Q: The target is Ecotin-like protein 1 from Leishmania infantum: MSYCKIEAPYPTAEAGEKRIIFALDPKGDEAEQEQYMLQLIPGRVLEMSRNDAANHQTLGGSIEQHTVEGWGAKFFHVKLAKQAASTLMHVHDEDHSEKVRKFVAMPNPPLFPYRSRCPVVVYLPNDAELRYGIWCGGQQMQAVTE

The starting design is a 78-residue minibinder: QRIERRKAKKYPGYYVLIVFISNGRRYELPFRLYNEDGDDEIPGVEPNDDDGTVTLSPELLELVLNAQRDDIRYILSQ

Folding the sequences together gives this model.
Amino acid sequence: MSYCKIEAPYPTAEAGEKRIIFALDPKGDEAEQEQYMLQLIPGRVLEMSRNDAANHQTLGGSIEQHTVEGWGAKFFHVKLAKQAASTLMHVHDEDHSEKVRKFVAMPNPPLFPYRSRCPVVVYLPNDAELRYGIWCGGQQMQAVTE
Amino acid sequence: QRIERRKAKKYPGYYVLIVFISNGRRYELPFRLYNEDGDDEIPGVEPNDDDGTVTLSPELLELVLNAQRDDIRYILSQ
């Protein structure tokens, strides 16, 4: 079964927002539950100097998870702020670099369960970009020894 | 912890220090607040004339603390 067969009445996007829908590759129910996580990474592509881009940039934002009432289908609503924060690494006084484009993500992009049976449905501002990561791995614990 | 405002020197935006004491040592973590569209005004920054600090709105404070999270964790673990 693919996510495309879920016909829950997902809400329409509000003014100024867009809806993105995508599928995750199936990994098997047990492996997905035990070994995989989805990370949603919304942000904006900003223009800045190469020196600024060498610093860590963070764009204000949050993700809320919702359920379509009566259906059990889940969706995400992203809010992004106008404000950003930057580290201040040692930057040489001379910034002769051309402007570059850098993706600036929200802080602490959260992890969610990996579930390929359902579509990933995300609402975010029109000028935003959604990236995502797949986290995979079992734990290999070792004791701390001398 | 204490947040101090400094005048922007080279770039638009606000230069702010997070100042806190851990194990008798003073730590200063500088950062820059700015609007992604280049606007000069950042709502939620309130200067305190008496001591040279600023008060940040909860949203801005969360942004700053999250942006510096690894450095703050390291200092507090000392």

Which part of the target is the site?

A: It takes in the target's strand Q83 to T87, flanked by loop residues A81, K82, L88 and M89, along with R44, L46, H56 to L59, P107, N108 and D127. All structures and outcomes here are computed rather than measured, with a model scoring each interface.

Q: With the starting binder as the baseline, what do the loop mutations E36→F + G38→D do?

A: They are disfavored by the calculation. One replaces an acid with an aromatic ring, and the other puts an acid in place of flexible glycine. Neither design is placed reliably on the target, so contacts offer no explanation.

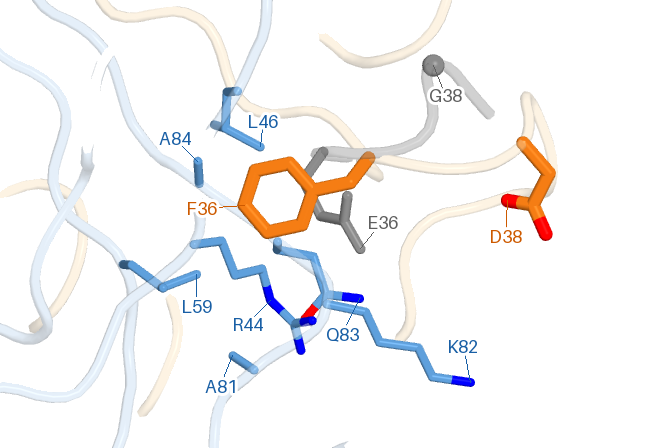
E36→F + G38→D near target R44, L46 and K82, with old side chains gray, new ones orange and target residues blue. Dashes in these pictures mark polar contacts in a single prediction; only those that persist from model to model count as bonds in the text.

Q: What about Y34→T + D37→E, in strand 3 and the following loop?

A: This design is inferior by the score. It trades a ring for a small branched side chain and lengthens an acid, with no dependable docking before or after.

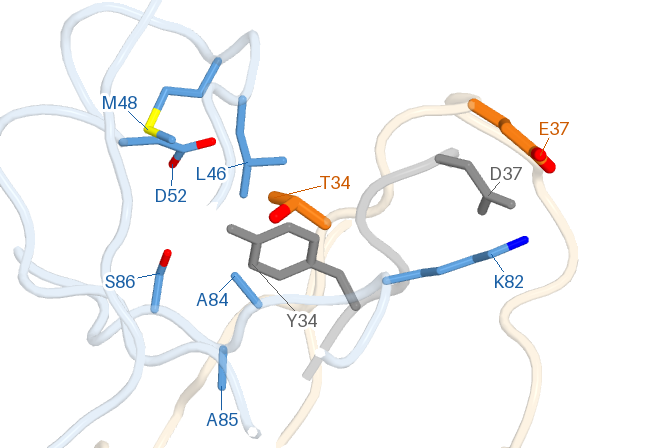
Y34→T + D37→E near target M48, K82 and A84.

Q: And L63→I, in helix 1?

A: It is predicted to be damaging. Isoleucine branches close to the backbone and generally suits helices less than leucine, but without a reliable pose that reason is a guess.

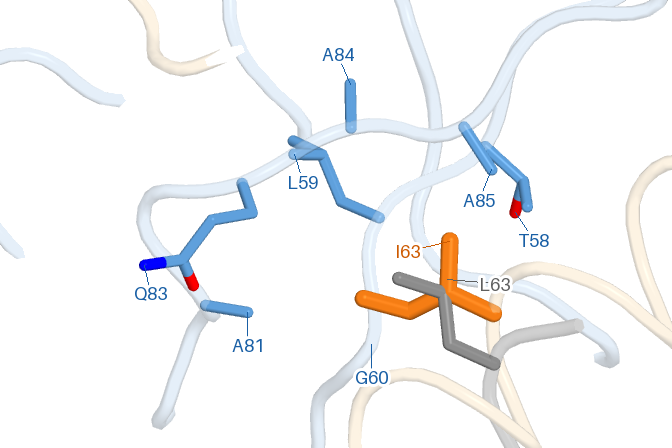
L63→I near target T58, L59 and Q83.

Q: How does the loop pair E36→F + G44→T fare?

A: The calculation disfavors it. Replacing glycine can restrict a loop, but the binder's placement stays uncertain and neither mutation can be singled out.

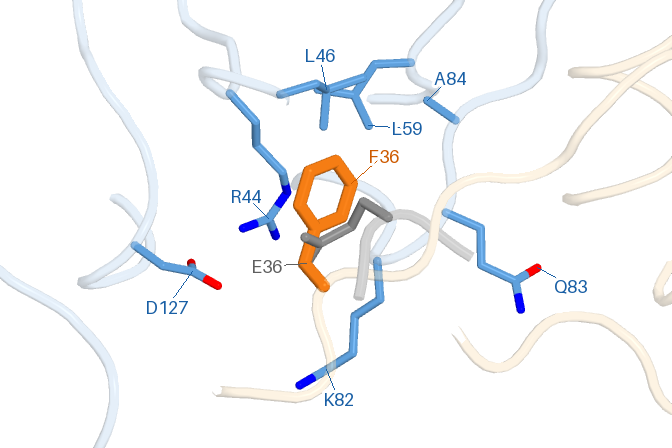
E36→F near target R44, L46 and K82.

Q: What does K10→H do in its loop?

A: It is predicted to be tolerated, with about the same result. Swapping a positive side chain for a mostly neutral ring yields no clear pose, and the start remains the baseline.

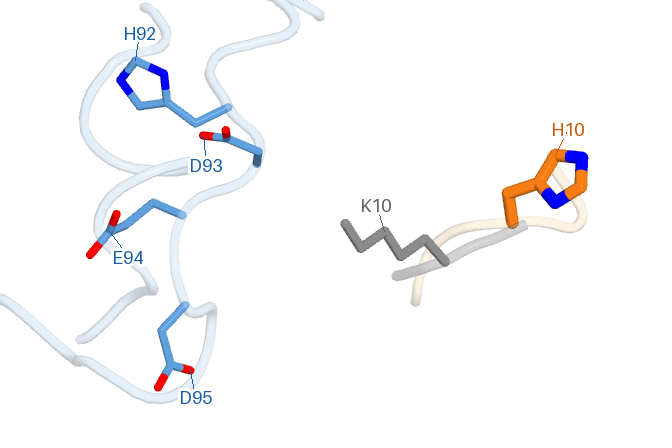
K10→H near target H92, D93 and D95.

Q: What of R32→Y + N66→F, in strand 3 and helix 1?

A: The pair is inferior by the score. Two polar side chains become aromatic, and there are still no trustworthy contacts to interpret.

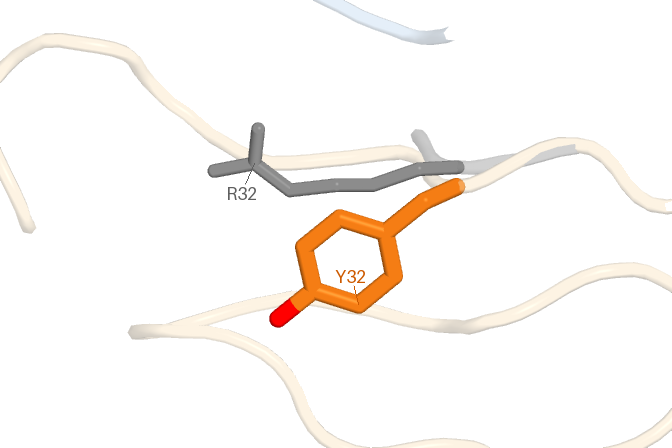
R32→Y, with the old binder overlaid on the new pose and no target residue near enough to draw.

Q: And the loop mutations A8→V + E36→F?

A: They are favored by the calculation and become the baseline. A defined pose appears: binder F36 rests against target R44, L46 and K82 and forms a backbone hydrogen bond with K82. Leucine and the long carbon stems of arginine and lysine plausibly suit a ring. Binder V8 has no persistent contact, yet E36→F was disfavored with other partners, so the ring alone cannot take the credit.

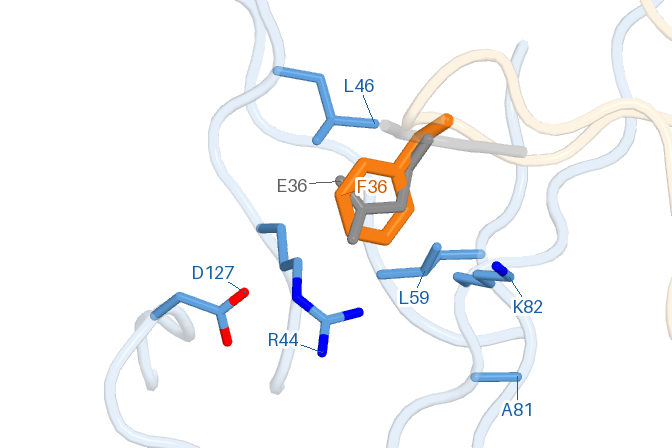
E36→F among target R44, L46, L59 and K82.

Q: What happens with Y15→V + P43→A, in strand 2 and a loop?

A: They are predicted to be severely damaging. In the baseline, binder Y15 lies against target L88 and binder P43 grazes target Q83. With both shortened, no reliable pose remains. Lost aromatic packing or lost proline rigidity could be responsible.

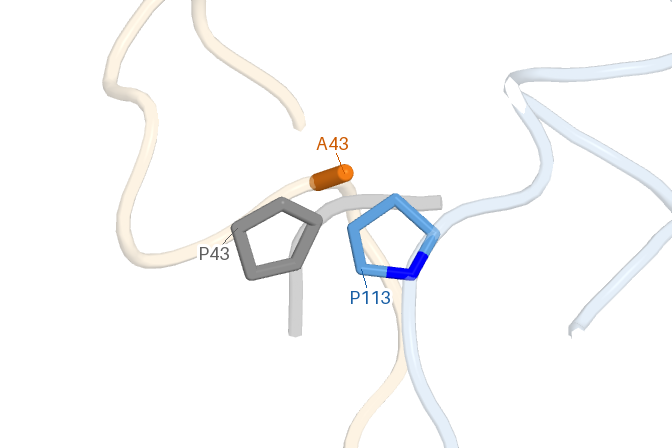
P43→A near target P113, with the old binder overlaid on the new pose.

Q: How about Y11→K alone, in a loop?

A: It is predicted to be advantageous and joins the baseline. Binder Y11 has no lasting contact, whereas K11 forms salt bridges with target D52 and D95. A flexible, positive side chain reaching two acids is the likely reason.

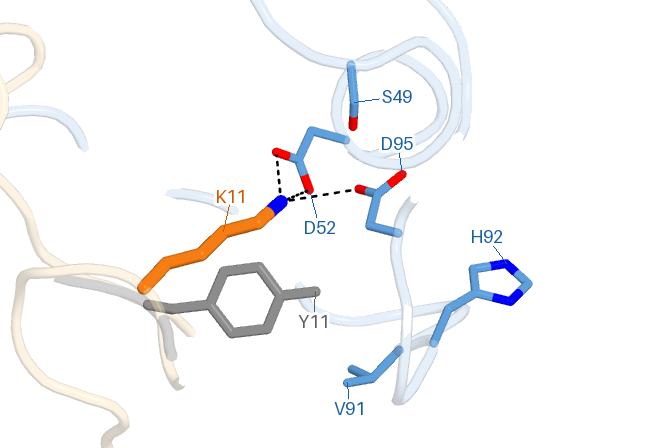
Y11→K near target D52, H92 and D95.

Q: What does R5→K + K11→Y do, in strand 1 and that loop?

A: The calculation disfavors it, so binder K11 stays. Position 5 makes no stable contact either way, while restoring tyrosine removes both salt bridges, consistent with lysine helping here. Elsewhere, binder Y34 gains a hydrogen bond to target Q57, but binder D39 loses its salt bridge to target K82.

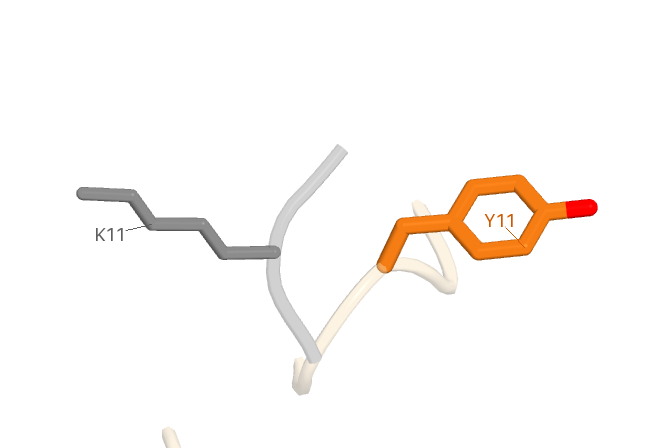
K11→Y, with the old binder overlaid on the new pose and no target residue near enough to draw.

Q: And N66→D, in helix 1?

A: It is about level by the score and is not kept. Binder N66 touches target P107 and hydrogen-bonds to N108. Aspartate, similar in size, still touches P107 but bonds to target T58 instead. Binder K10 also gains contacts with target H92 and D93, without a net benefit.

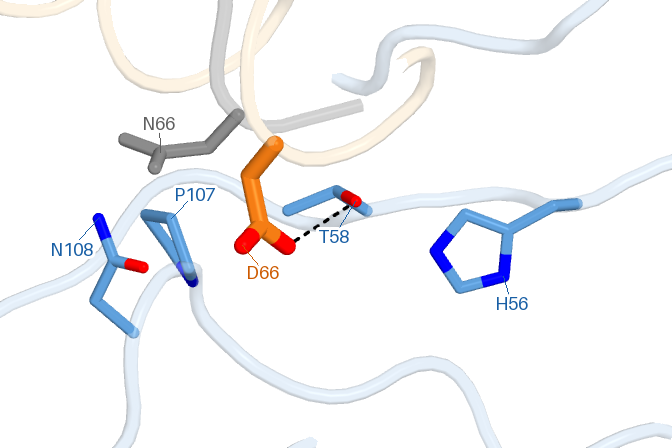
N66→D near target T58, P107 and N108.

Q: What comes of R6→V + Q68→F, in strand 1 and helix 1?

A: This design is superior by the score and becomes the baseline. Binder Q68 only brushes target T87, while F68 packs against it, perhaps because a ring suits threonine's methyl group. Position 6 has no steady partner before or after. The pose also moves: binder L33 meets target A85 and binder R32 pairs with target D52, while binder K11 loses both salt bridges. The gain cannot be assigned to one mutation.

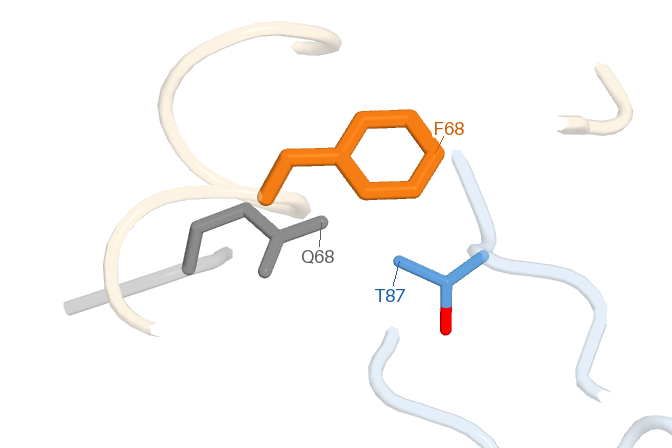
Q68→F beside target T87.

Q: What about F36→Y + L63→T, in the loop after strand 3 and in helix 1?

A: The pair is slightly favored by the calculation and is carried forward. Binder Y36 keeps the packing on target R44, L46 and K82 and the backbone bond, exchanges contact with target Q83 and A84 for L59, and adds a hydrogen bond to R44. Binder L63 lies against target T58, L59 and Q83 to A85, but the smaller T63 holds no contact. As the pose shifts, binder Y34 bonds to target Q57 and binder R32 leaves target D52. New hydrogen bonds may just outweigh the losses.

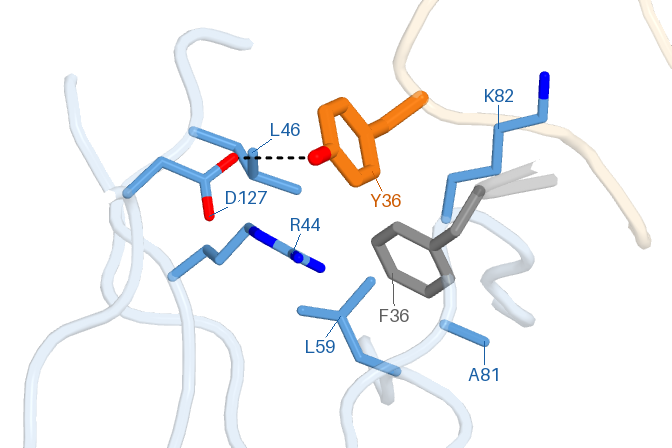
F36→Y near target R44, L46 and L59, with the old binder overlaid on the new pose.

Q: How does R32→L + D39→Y fare, in strand 3 and the following loop?

A: It is far inferior by the score, and the docking becomes uncertain. In the baseline, binder R32 pairs its backbone with target S86 and leans on L88, while binder D39 forms a salt bridge with target K82. Tyrosine cannot replace that charge, a plausible cause, though losing arginine may matter too.

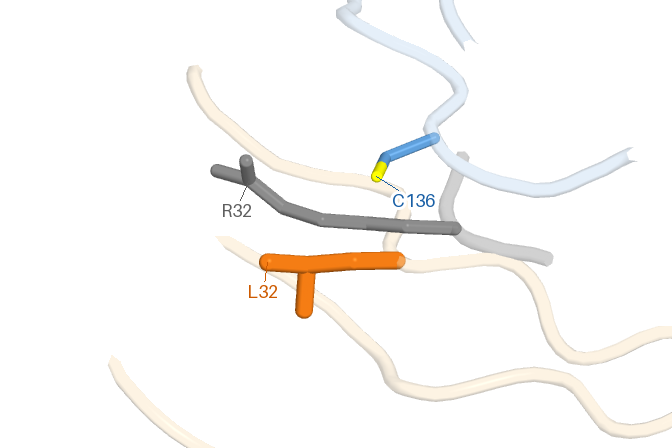
R32→L near target C136, with the old binder overlaid on the new pose.

Q: And N48→D + N66→D, in a loop and helix 1?

A: The calculation strongly disfavors them, leaving no credible pose. Beforehand, binder N48 has no regular contact and N66 makes a backbone hydrogen bond to target N108. Since N66→D was tolerated on an earlier baseline, N48→D or the combined negative charge may be responsible, but the contacts do not explain it.

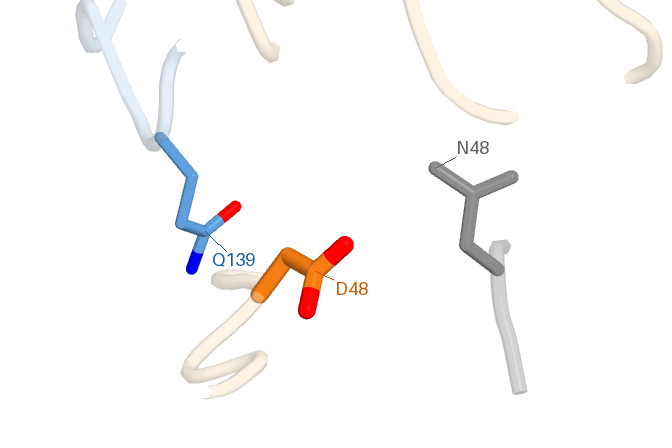
N48→D near target Q139, with the old binder overlaid on the new pose.

Q: What does N66→T do by itself?

A: It is predicted to be tolerated, with essentially no change, and the baseline stands. The backbone bond to target N108 fades to a glancing touch, binder R69 loses N108, and binder D71 loses target H56. These helix contacts therefore appear dispensable.

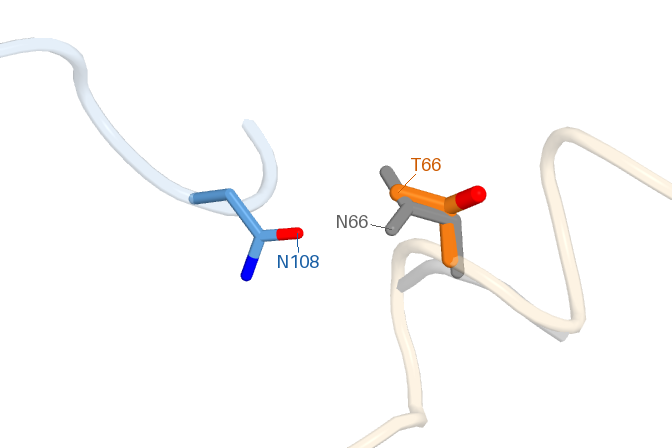
N66→T beside target N108.

Q: What about L33→V + Y34→F, both in strand 3?

A: They are predicted to be highly damaging. Binder residue 33 moves from target A85 to Q83. Binder F34 keeps the backbone bond with target A84 but, lacking a hydroxyl, loses the bond to Q57 and settles against target M48, D52 and S86. The shifted pose also takes binder Y15 and R32 off target L88. The hydroxyl, the leucine or both may help align the strand.

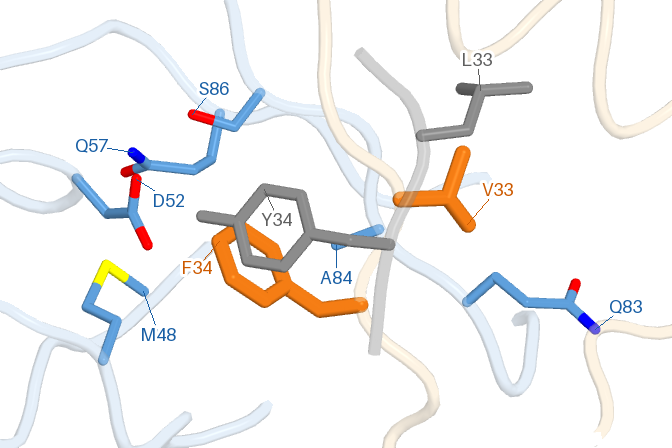
L33→V + Y34→F near target Q57, Q83 and A84, with the old binder overlaid on the new pose.

Q: And F31→N + A67→W, in strand 3 and helix 1?

A: The design is heavily disfavored by the calculation and has no settled placement. Binder F31 only skims target S86 to L88, so it may mainly support the binder's own fold. Binder A67 sits against target P107, where tryptophan may not fit. Neither explanation is isolated.

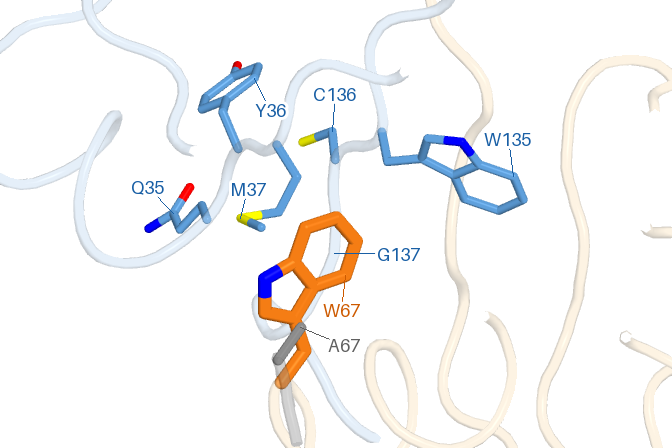
A67→W near target Y36, M37 and W135, with the old binder overlaid on the new pose.

Q: What happens with P43→Q + A67→L, in a loop and helix 1?

A: This is far inferior by the score. In the baseline, binder P43 rests on target Q83 and binder A67 on target P107; afterward the pose is unreliable. Every replacement at either position accompanies a large drop, suggesting that rigidity at 43 and small size at 67 matter, although neither is changed alone.

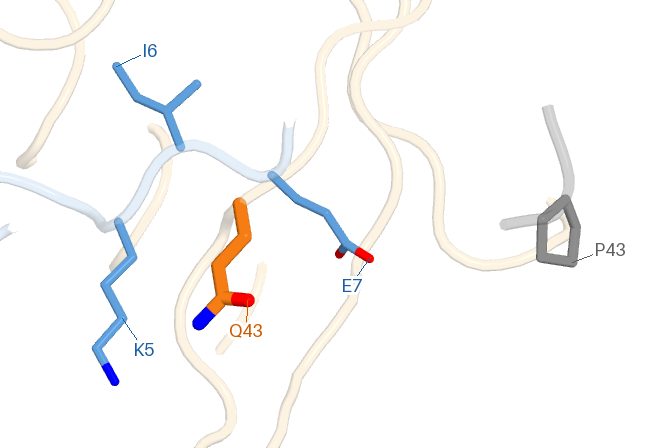
P43→Q near target K5, I6 and E7, with the old binder overlaid on the new pose.

Q: Which design is best overall?

A: It is the baseline carrying R6→V + A8→V + Y11→K + E36→Y + L63→T + Q68→F: QRIERVKVKKKPGYYVLIVFISNGRRYELPFRLYNYDGDDEIPGVEPNDDDGTVTLSPELLETVLNAFRDDIRYILSQ

It is far superior to the start by the score, and its predicted interface is moderately confident. Whether it really binds is unknown.

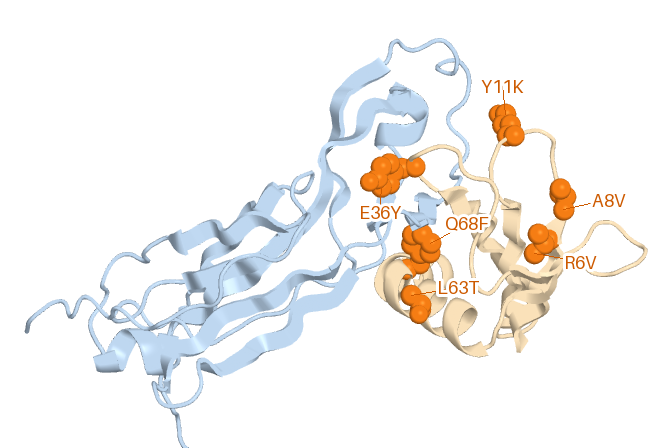
The final complex, with the target pale blue, the binder pale orange and side chains that differ from the start as orange spheres.

Q: What does this target want from a binder?

A: The predictions favor a strand and loop running alongside the target's strand, with binder P30, R32, Y34 and Y36 making backbone hydrogen bonds to target L88, S86, A84 and K82, respectively. They favor an aromatic ring at 36 against target R44 and L46, tyrosine at 34 to reach target Q57, and leucine at 33 against target A85. Acids at 37 and 39 complement target K82.

Around that core, the preferred design has a ring at 15 on target L88, another at 68 on target H56 and A85 to T87, proline at 43 on target Q83, and alanine at 67 on target P107. Position 66 tolerates aspartate or threonine as single mutations. Lysine at 11 helps in an earlier pose, but its salt bridges do not persist.

The predictions argue against trimming the side chains at 15, 31, 33 and 34, removing the charges at 32 and 39, replacing proline at 43, enlarging 67, or adding acids at both 48 and 66. These warnings all come from paired mutations, so each is firmer for the pair than for either position.